# A nanobody against an actinomycete DUF5753 protein

The target is a DUF5753 domain-containing protein from Actinomycetes, and its sequence here may cover only one domain.

Target sequence: MLSDRRTRHCDHCPRPVRIQSTLLVPRDWFRVDLTQERWRRQLKIFVDKESAKGSASSEVTRTIWTTLRNTAESGLAHGALEFFLKTEVCDSVTLPASLLISLRLIPPELTPQPAELAQRLTVRSGHDTDVGVLELPAGTVVQTRTETTMDFHVHMPGNVGYLHLSFSVPLSGTNSPLGDLCEAIAHSLRWV

The binder is a nanobody (VHH) of 126 residues.

Starting sequence: QVQLVESGGGLVQAGDSLRLSCAASGRTKFVRQSGWFRQALGKEREFVAVINRDGDSTYYTDSVKGRFTISRDNAKNTVYLQMNSLKPEDTAVYYCARSWSSSFTYFIRGTAIAYWGQGTQVTVSS

Predicted starting complex, target first:
């Protein structure tokens, strides 16, 4: 596994926030830095390259591109910083796994405690979503889980918001070896 | 929300048996492992036993091996701990726990536990 170190700050917040963390992501996951101007180009090149390996049609390639681009764009509206894409593509229109990492900086007086966030997510989530509050090495985490997704809302030191790890495992599902790998990635999170 | 309720604790003499039950209410669709921890007065919580969803893999801490048996009834959404040949050192509050993780290592360490029970007291007098 490859160590992935992150330094985060927000120039528009009421006060400067610098949060450093490490996350161990496998070397065969492709990283897209969504803070870079050219992230769409990087993603498109990745999709074209992976589609060529699988001999995907232009229609399949465009569907994959559109899905991933829309995911990244929606994520950017909610503080997404990085997108990791599993490169071992099956013969399908979707990748076997992905990870979207978002930073949600919230003033401490407004940051919900984990139990409150869990309650809000329970109310807002569909009937296919389970919610739990866990203790991981990085601290308290609100986890949500469906058949194909698992989300880790990691309570940040200093009560300044949440680091959100959003995993999608659309082919084999969360109850699978690949789902287990995603869980191990999340458990590797450490604050520096 | 899932609620775990332990029952079957009590006061017994050394050598006696007890059976603990842990019934779950609510949705446990993603639970992969279920088990028991215990905490004696003044000590840290320690792992006791774990069983996977299918019931075909179990693991026990060394001090209870051969005396305790974990089992499950999926139709009742209930996990059991049969405690035989009880010793005074088994005296503790027993907590049931359930995890979404497939890792026994995470379970044994008490990490990644999605649901905890409130505990049931077991007291073994000499």
């Amino acid at each position: 596994m490859l160590s992935d170190r992150r330094t985060r700050h927000c120039d528009h917040c009421p006060r400067p926030v610098r949060i450093q963390s490490t996350l161990l992501v496998p070397r065969d996951w492709f990283r897209v830095d969504l803070t870079q101007e050219r992230w769409r180009r990087q993603l498109k090149i990745f999709v074209d390259k992976e589609s060529a390996k699988g001999s995907a049609s232009s229609e399949v390639t465009r569907t994959i591109w559109t899905t991933l681009r829309n995911t990244a764009e929606s994520g950017l509206a909610h503080g997404a910083l990085e997108f990791f894409l599993k490169t071992e593509v099956c013969d399908s229109v979707t990748l076997p796994a992905s990870l979207l990492i978002s930073l949600r900086l919230i003033p401490p007086e407004l940051t919900p405690q984990p139990a409150e966030l869990a309650q809000r997510l329970t109310v807002r989530s569909g009937h296919d979503t389970d919610v739990g509050v866990l203790e991981l090495p990085a601290g308290t985490v609100v986890q949500t889980r469906t058949e194909t997704t698992m989300d880790f809302h990691v309570h940040m030191p200093g009560n300044v918001g949440y680091l959100h790890l959003s995993f999608s495992v659309p082919l084999s599902g969360t109850n699978s070896p690949l789902g287990d790998l995603c869980e191990a990635i999340a458990h590797s999170l450490r604050w520096v | 929300q899932v609620q775990l309720v332990e029952s079957g604790g009590g006061l017994v003499q050394a050598g006696d048996s007890l059976r603990l039950s842990c019934a779950a209410s609510g949705r446990t669709k993603f639970v992969r492992q279920s088990g028991w921890f215990r905490q004696a007065l003044g000590k840290e919580r320690e792992f006791v036993a774990v069983i996977n969803r299918d019931g075909d893999s179990t693991y026990y801490t060394d001090s209870v091996k051969g005396r305790f048996t974990i089992s499950r009834d999926n139709a009742k959404n209930t996990v059991y701990l049969q405690m035989n040949s009880l010793k005074p050192e088994d005296t503790a509050v027993y907590y049931c726990a359930r995890s979404w993780s497939s890792s026994f290592t995470y379970f044994i360490r008490g990490t990644a536990i999605a649901y905890w029970g409130q505990g049931t007291q077991v007291t073994v007098s000499s």

Numbering runs sequentially along each chain, without an antibody scheme, so any residue numbered above 126 is the target's. The site combines strands (D130 to E135, Q143, R145), a helical face (D180, E183, H187) and neighbouring loops (H127, E147, N175). The nanobody meets it with CDR1 and CDR3.

Every structure described here, and every gain, loss or tie, is a computational estimate and not a measurement. Each design is made from the baseline, the best design up to that point, and compared with it.

## Y115→I

The Y115→I variant is predicted to bind the target far worse. In the baseline, this CDR3 tyrosine only grazes target D130 and V131, yet with isoleucine the complex cannot be modelled reliably. So light a contact hardly explains the loss. A flat ring may fit against the strand, or support the loop, in a way that a branched side chain cannot.

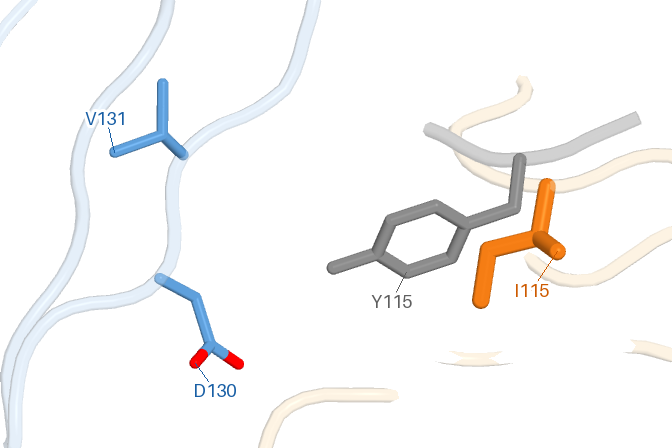
Y115→I beside target D130 and V131, with the old side chain gray, the new one orange and target residues blue. Only one of the repeated predictions is pictured each time, with dashes for its possible hydrogen bonds; the text follows the consensus of the predictions, so the two can differ.

## S101→G and Y106→F

All told, the variant with S101→G and Y106→F is predicted to bind much more weakly. Both CDR3 residues face the target helix, where S101 hydrogen-bonds to E183 and Y106 rests against H187. The replacements remove both hydroxyls, and glycine may also loosen the loop. No dependable binding arrangement emerges, and either change could be responsible.

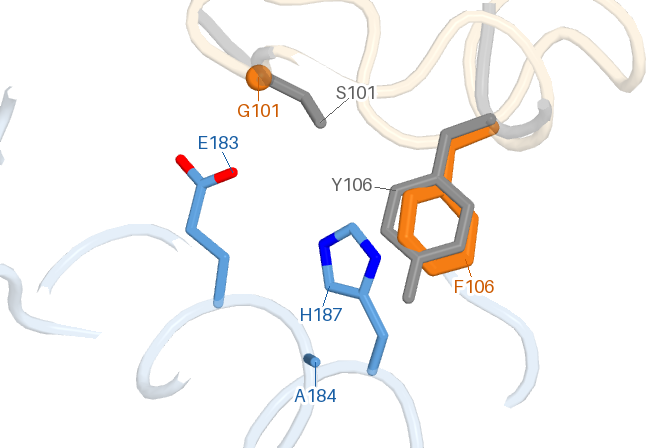
S101→G and Y106→F with target E183, A184 and H187.

## Y106→H

Relative to the baseline, Y106→H makes the nanobody a poorer predicted binder. Histidine keeps the contact with target H187 and adds a hydrogen bond to it. Elsewhere, however, binder R32 lets go of N175 and S101 loses its bond to E183. The larger tyrosine may seat the loop better, which one new bond does not make up for.

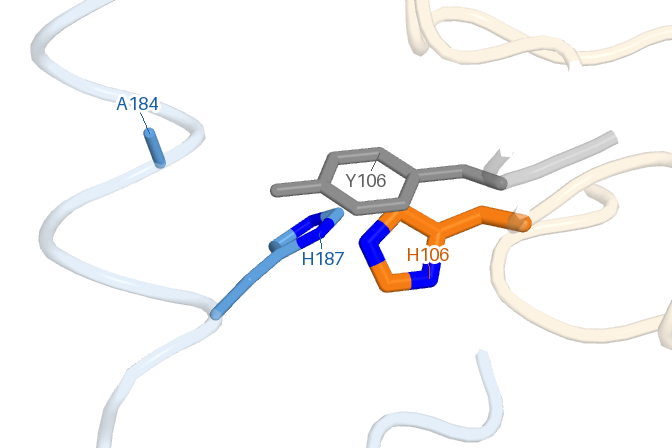
Y106→H with target A184 and H187.

## R32→S and A114→G

Versus the baseline, the variant with R32→S and A114→G is expected to be much the weaker binder. R32 in CDR1, although close to the positive target R145, forms a salt bridge with D180 and hydrogen-bonds to N175. A114 in CDR3 brushes V133 and L134. Serine lacks arginine's reach and charge, while glycine adds flexibility. The modelled placement becomes uncertain, and the two effects cannot be separated.

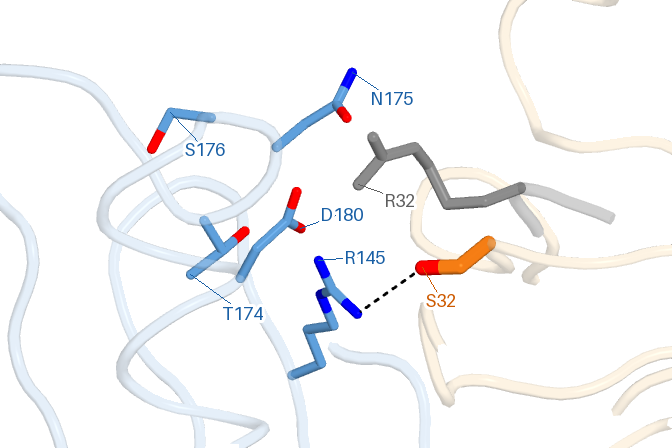
R32→S with target R145, N175 and D180.

## R27→N

The R27→N variant is expected to bind worse. This CDR1 arginine forms a salt bridge with target D130 and hydrogen-bonds to the backbone of H127 and T129. Asparagine manages only a hydrogen bond to D130, and the backbone bond between binder A112 and target E135 also disappears. A long, positive side chain seems better suited to this acidic spot.

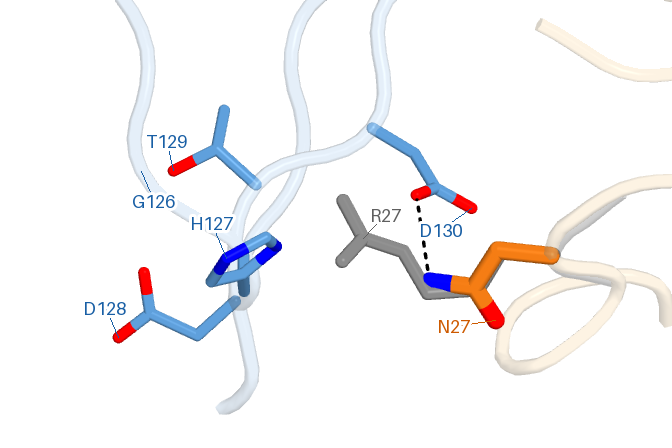
R27→N with target H127, T129 and D130.

## S102→T and I113→V

Taken together, S102→T and I113→V give far weaker predicted binding. Locally, little changes in CDR3. Threonine keeps serine's hydrogen bond to target D180 and presses more closely against it, while valine, like isoleucine, skims V133 and L134. The backbone bond from binder A112 to E135 is lost, but the contacts do not fully explain so large a drop.

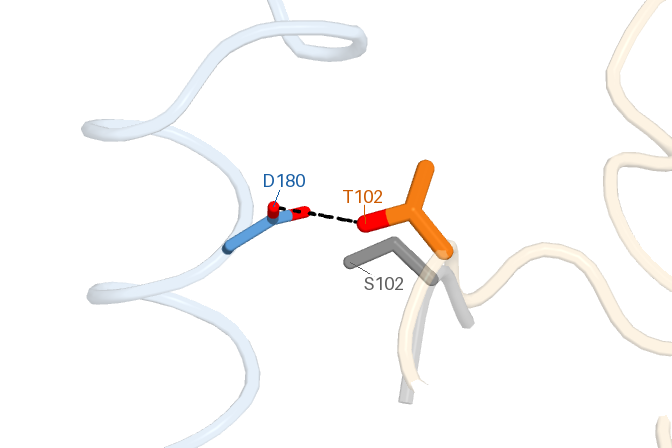
S102→T with target D180.

## R27→Y and Y115→V

R27→Y with Y115→V makes the nanobody a much poorer binder in the prediction, which finds no trustworthy placement. Tyrosine cannot reproduce the salt bridge to target D130, and valine again puts a branched side chain beside V131. Both positions have already suffered from single replacements, so both may contribute.

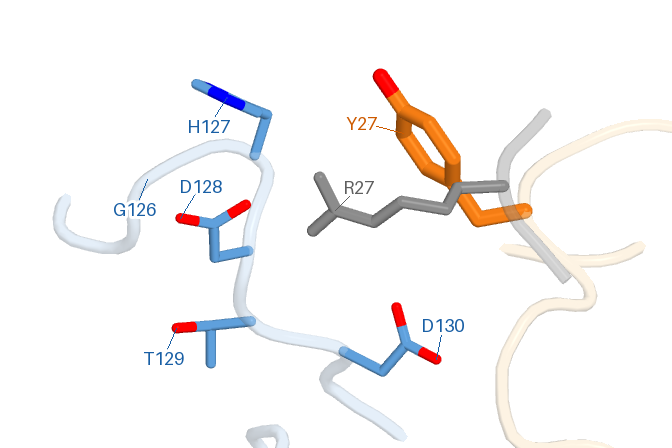
R27→Y with target H127, T129 and D130.

## R32→V, S101→E and S102→G

The variant with R32→V, S101→E and S102→G is computed to be by far the weaker binder. The original residues bond to target N175, D180 and E183. Valine and glycine have no side-chain donors, and glutamate brings a negative charge toward E183. The complex no longer models convincingly, plausibly because this acidic face has lost its partners, though no one replacement can be singled out.

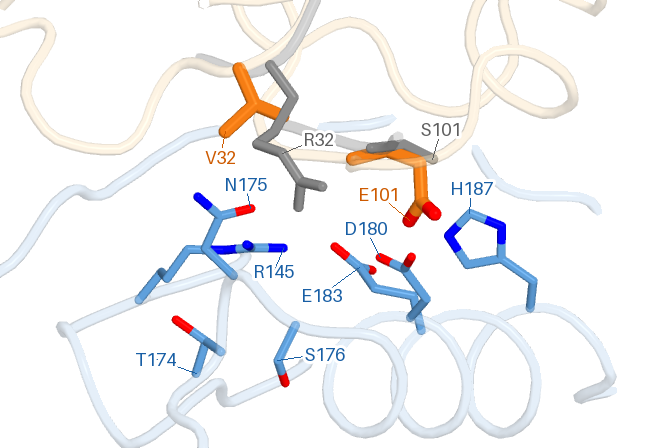
R32→V and S101→E with target N175, D180 and E183.

## W100→F

The W100→F variant is predicted to bind the target better. This CDR3 tryptophan lies across target D130, V131, Q143 and R145. Phenylalanine covers nearly the same patch, exchanging V131 for G132, and adds a backbone hydrogen bond to R145.

CDR1 adjusts as well. Binder K29 and F30 gain backbone hydrogen bonds to D130 and R27 settles against H127, although K29 gives up its salt bridge with E147. The smaller, nonpolar ring may let both loops sit closer to the strands. This design becomes the baseline.

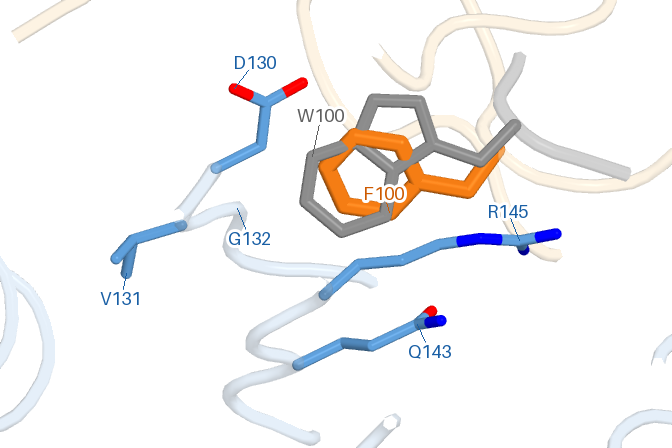
W100→F with target D130, V131, G132, Q143 and R145.

## S101→N, I113→T and A114→N

In sum, the variant with S101→N, I113→T and A114→N is expected to bind much more weakly. In the baseline, S101 bonds to target E183 through both side chain and backbone, I113 lies lightly against V133 and L134, and A114 rests on L134. The new residues yield no reliable complex. Extra bulk at 101 or added polarity beside the hydrophobic strand residues could be the cause.

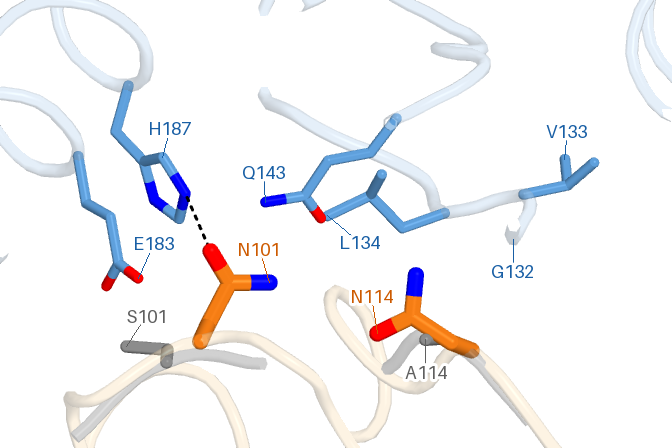
S101→N and A114→N with target V133, L134 and E183.

## F100→Y and I113→W

Compared with the baseline, F100→Y with I113→W gives a far poorer predicted binder. Tyrosine adds a hydroxyl to the ring that fits among target D130, G132, Q143 and R145, and tryptophan adds considerable bulk near V133 and L134. Crowding at either place could explain why no clear binding mode is found.

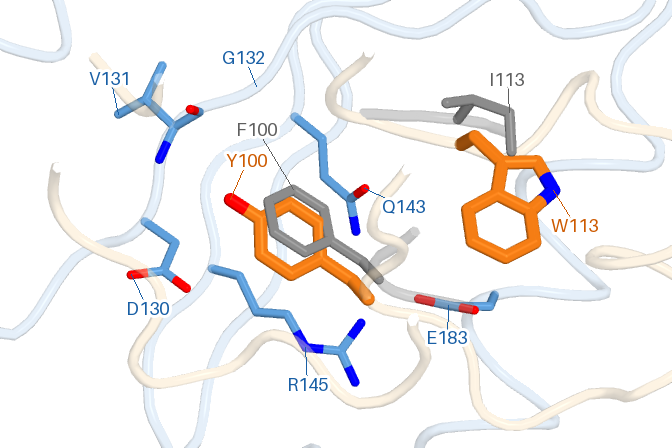
F100→Y and I113→W with target D130, G132, Q143, R145 and E183.

## F100→Q

Against the baseline, the F100→Q variant is modelled as much the weaker binder, and its position on the target is unresolved. Glutamine could in principle hydrogen-bond to target D130, Q143 or R145. The result suggests that this patch, polar as it is, prefers a flat ring against its backbone and the aliphatic parts of its side chains.

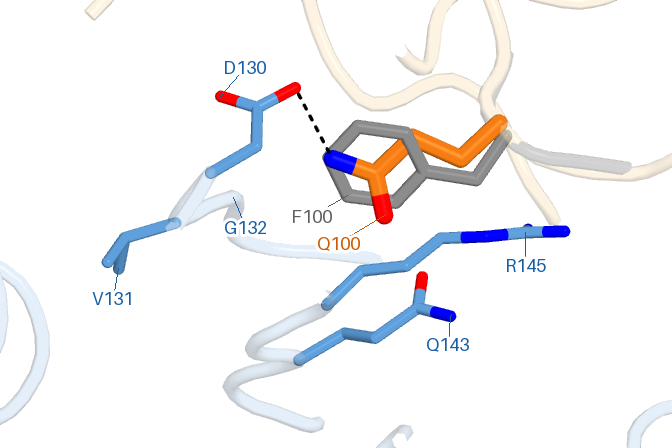
F100→Q with target D130, G132, Q143 and R145.

## S103→N and A112→S

The variant with S103→N and A112→S is predicted to bind better. Position 103 in CDR3 has no lasting target contact before or after. Position 112 trades its backbone bond to target E135 for glancing contact with L134 and E183. Meanwhile binder K29 regains its salt bridge with E147 and Y106 extends onto E183, while S101 loses its backbone bond to E183. The benefit seems indirect, perhaps a change in loop shape, and cannot be assigned to either replacement. Both enter the baseline.

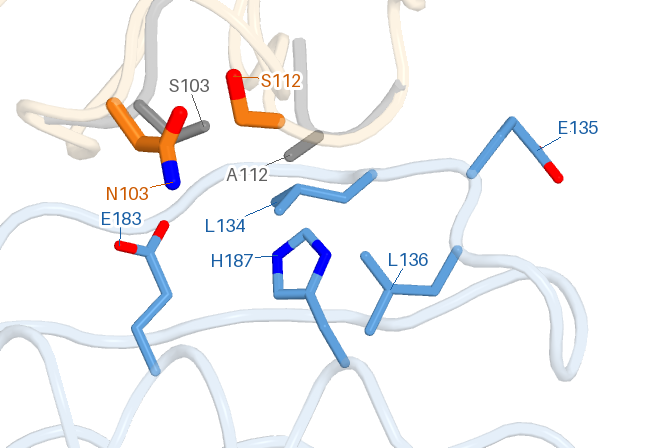
S103→N and A112→S with target L134, E135 and E183.

## Y106→Q

Overall, the Y106→Q variant is computed to bind far more weakly. Like histidine, glutamine touches and hydrogen-bonds to target H187. It does not keep tyrosine's contact with E183, and the salt bridge from binder K29 to E147 is lost. Broad coverage of the helix apparently matters more than a bond to H187.

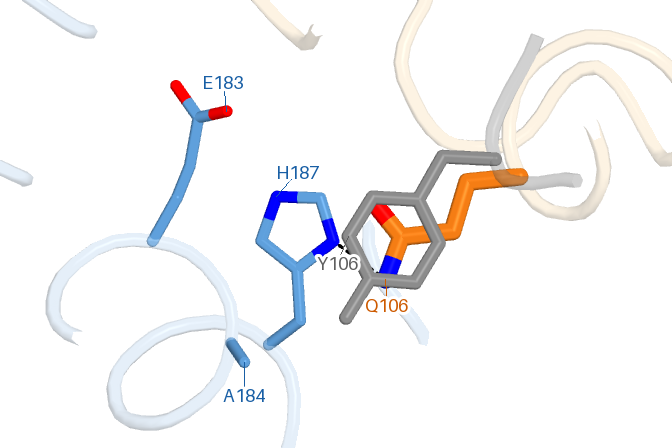
Y106→Q with target E183, A184 and H187.

## R27→K, R32→K and G110→Q

Together, R27→K, R32→K and G110→Q leave the nanobody a roughly equivalent predicted binder. K27 gives up arginine's contacts with target H127 and T129 and only grazes D130. K32 keeps the hydrogen bond to N175, though it sits near the like charge of R145. Position 110 in CDR3 stays at the fringe of E135, and binder K29 loses its salt bridge. Preserving the positive charges may be what makes these changes tolerable. The baseline stands.

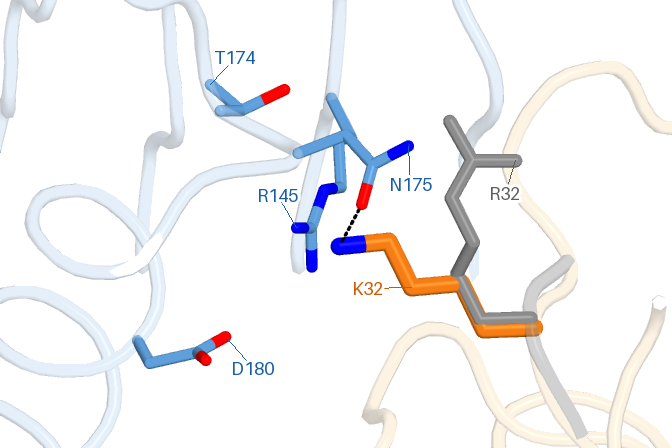
R32→K with target R145, N175 and D180.

## S102→N, I113→V and Y115→F

Versus the baseline, the variant with S102→N, I113→V and Y115→F is expected to be the stronger binder. N102 preserves the hydrogen bond to target D180, and V113 remains in light contact with V133 and L134. By this stage Y115 lies against V131 and G132 and hydrogen-bonds to the V131 backbone. Phenylalanine keeps the ring contact without that bond, and the salt bridge from binder K29 to E147 drops out.

The contacts do not reveal the source of the gain. Valine's acceptance here does cast suspicion on threonine in the earlier pairing of S102→T with I113→V, although the background differs. All three replacements are carried forward.

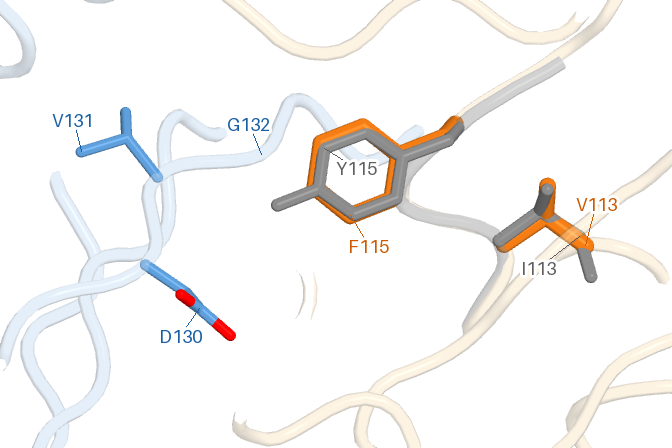
I113→V and Y115→F with target D130, V131 and G132.

## Y106→F, S112→D and A114→N

The variant with Y106→F, S112→D and A114→N is predicted to bind far worse. In the baseline, Y106 covers target E183 and H187, S112 lies near E183, and A114 forms a backbone-to-backbone hydrogen bond with V133. The nanobody now shifts, and none of the new residues holds a contact. Binder S101 and N102 also lose their bonds to the helix, and F115 leaves V131. Repulsion between D112 and E183 is plausible, but the other replacements may contribute.

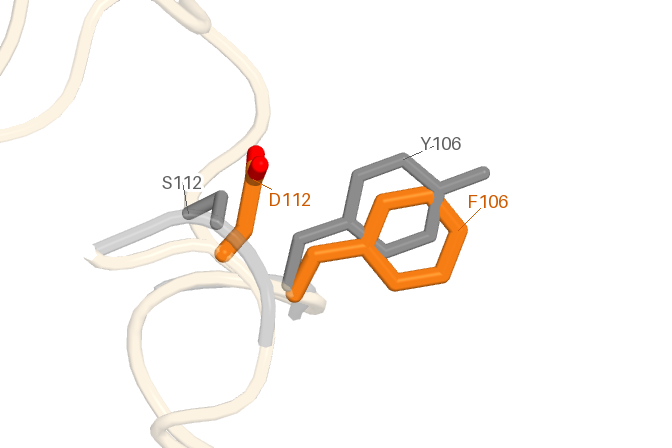
Y106→F and S112→D, with the old binder laid onto the new pose and no target residue near enough to draw.

## The best design and what the target favors

The best design carries W100→F, S102→N, S103→N, A112→S, I113→V and Y115→F. It is predicted to bind far better than the starting nanobody, and its interface is modelled with confidence.

Final sequence: QVQLVESGGGLVQAGDSLRLSCAASGRTKFVRQSGWFRQALGKEREFVAVINRDGDSTYYTDSVKGRFTISRDNAKNTVYLQMNSLKPEDTAVYYCARSFSNNFTYFIRGTSVAFWGQGTQVTVSS

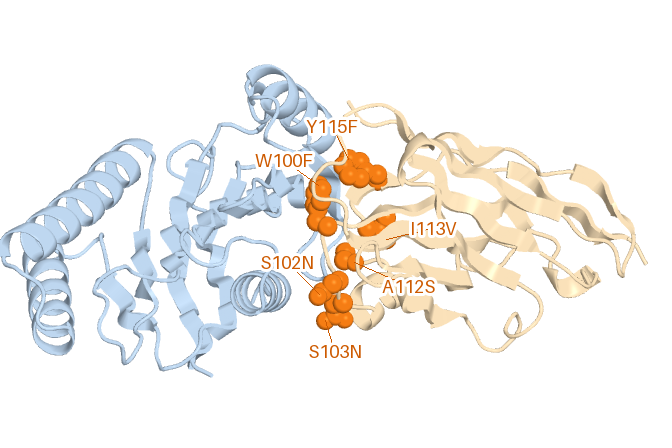
The final complex, with the target pale blue, the binder pale orange and side chains that differ from the start as orange spheres.

On the target's strands, the predictions favor flat, nonpolar rings. Binder F100 covers D130, G132, Q143 and R145, and is the only gain traced to a single replacement. F115 lies on V131 and G132, and the unchanged F30 spans D130 and R145 to E147. Backbone hydrogen bonds from K29, F30 and A114 fasten the binder along the strand. Glutamine at 100 and isoleucine at 115 are strongly disfavored.

On the acidic helix, the predictions favor neutral hydrogen-bond donors, with S101 facing E183 and N102 facing D180, and a tyrosine at 106 covering E183 and H187. Histidine or glutamine at 106 does worse despite bonding to H187. In CDR1, long positive side chains are preferred at 27, near H127 and D130, and at 32, near N175 and D180, with lysine tolerated in combination. The salt bridge from K29 to E147 appears dispensable.

The remaining cautions rest on combined replacements and are less certain. The predictions argue against acidic residues at 101 or 112, glycine at 101, 102 or 114, threonine at 102, loss of the hydroxyl at 106, and bulky or polar side chains at 113 and 114.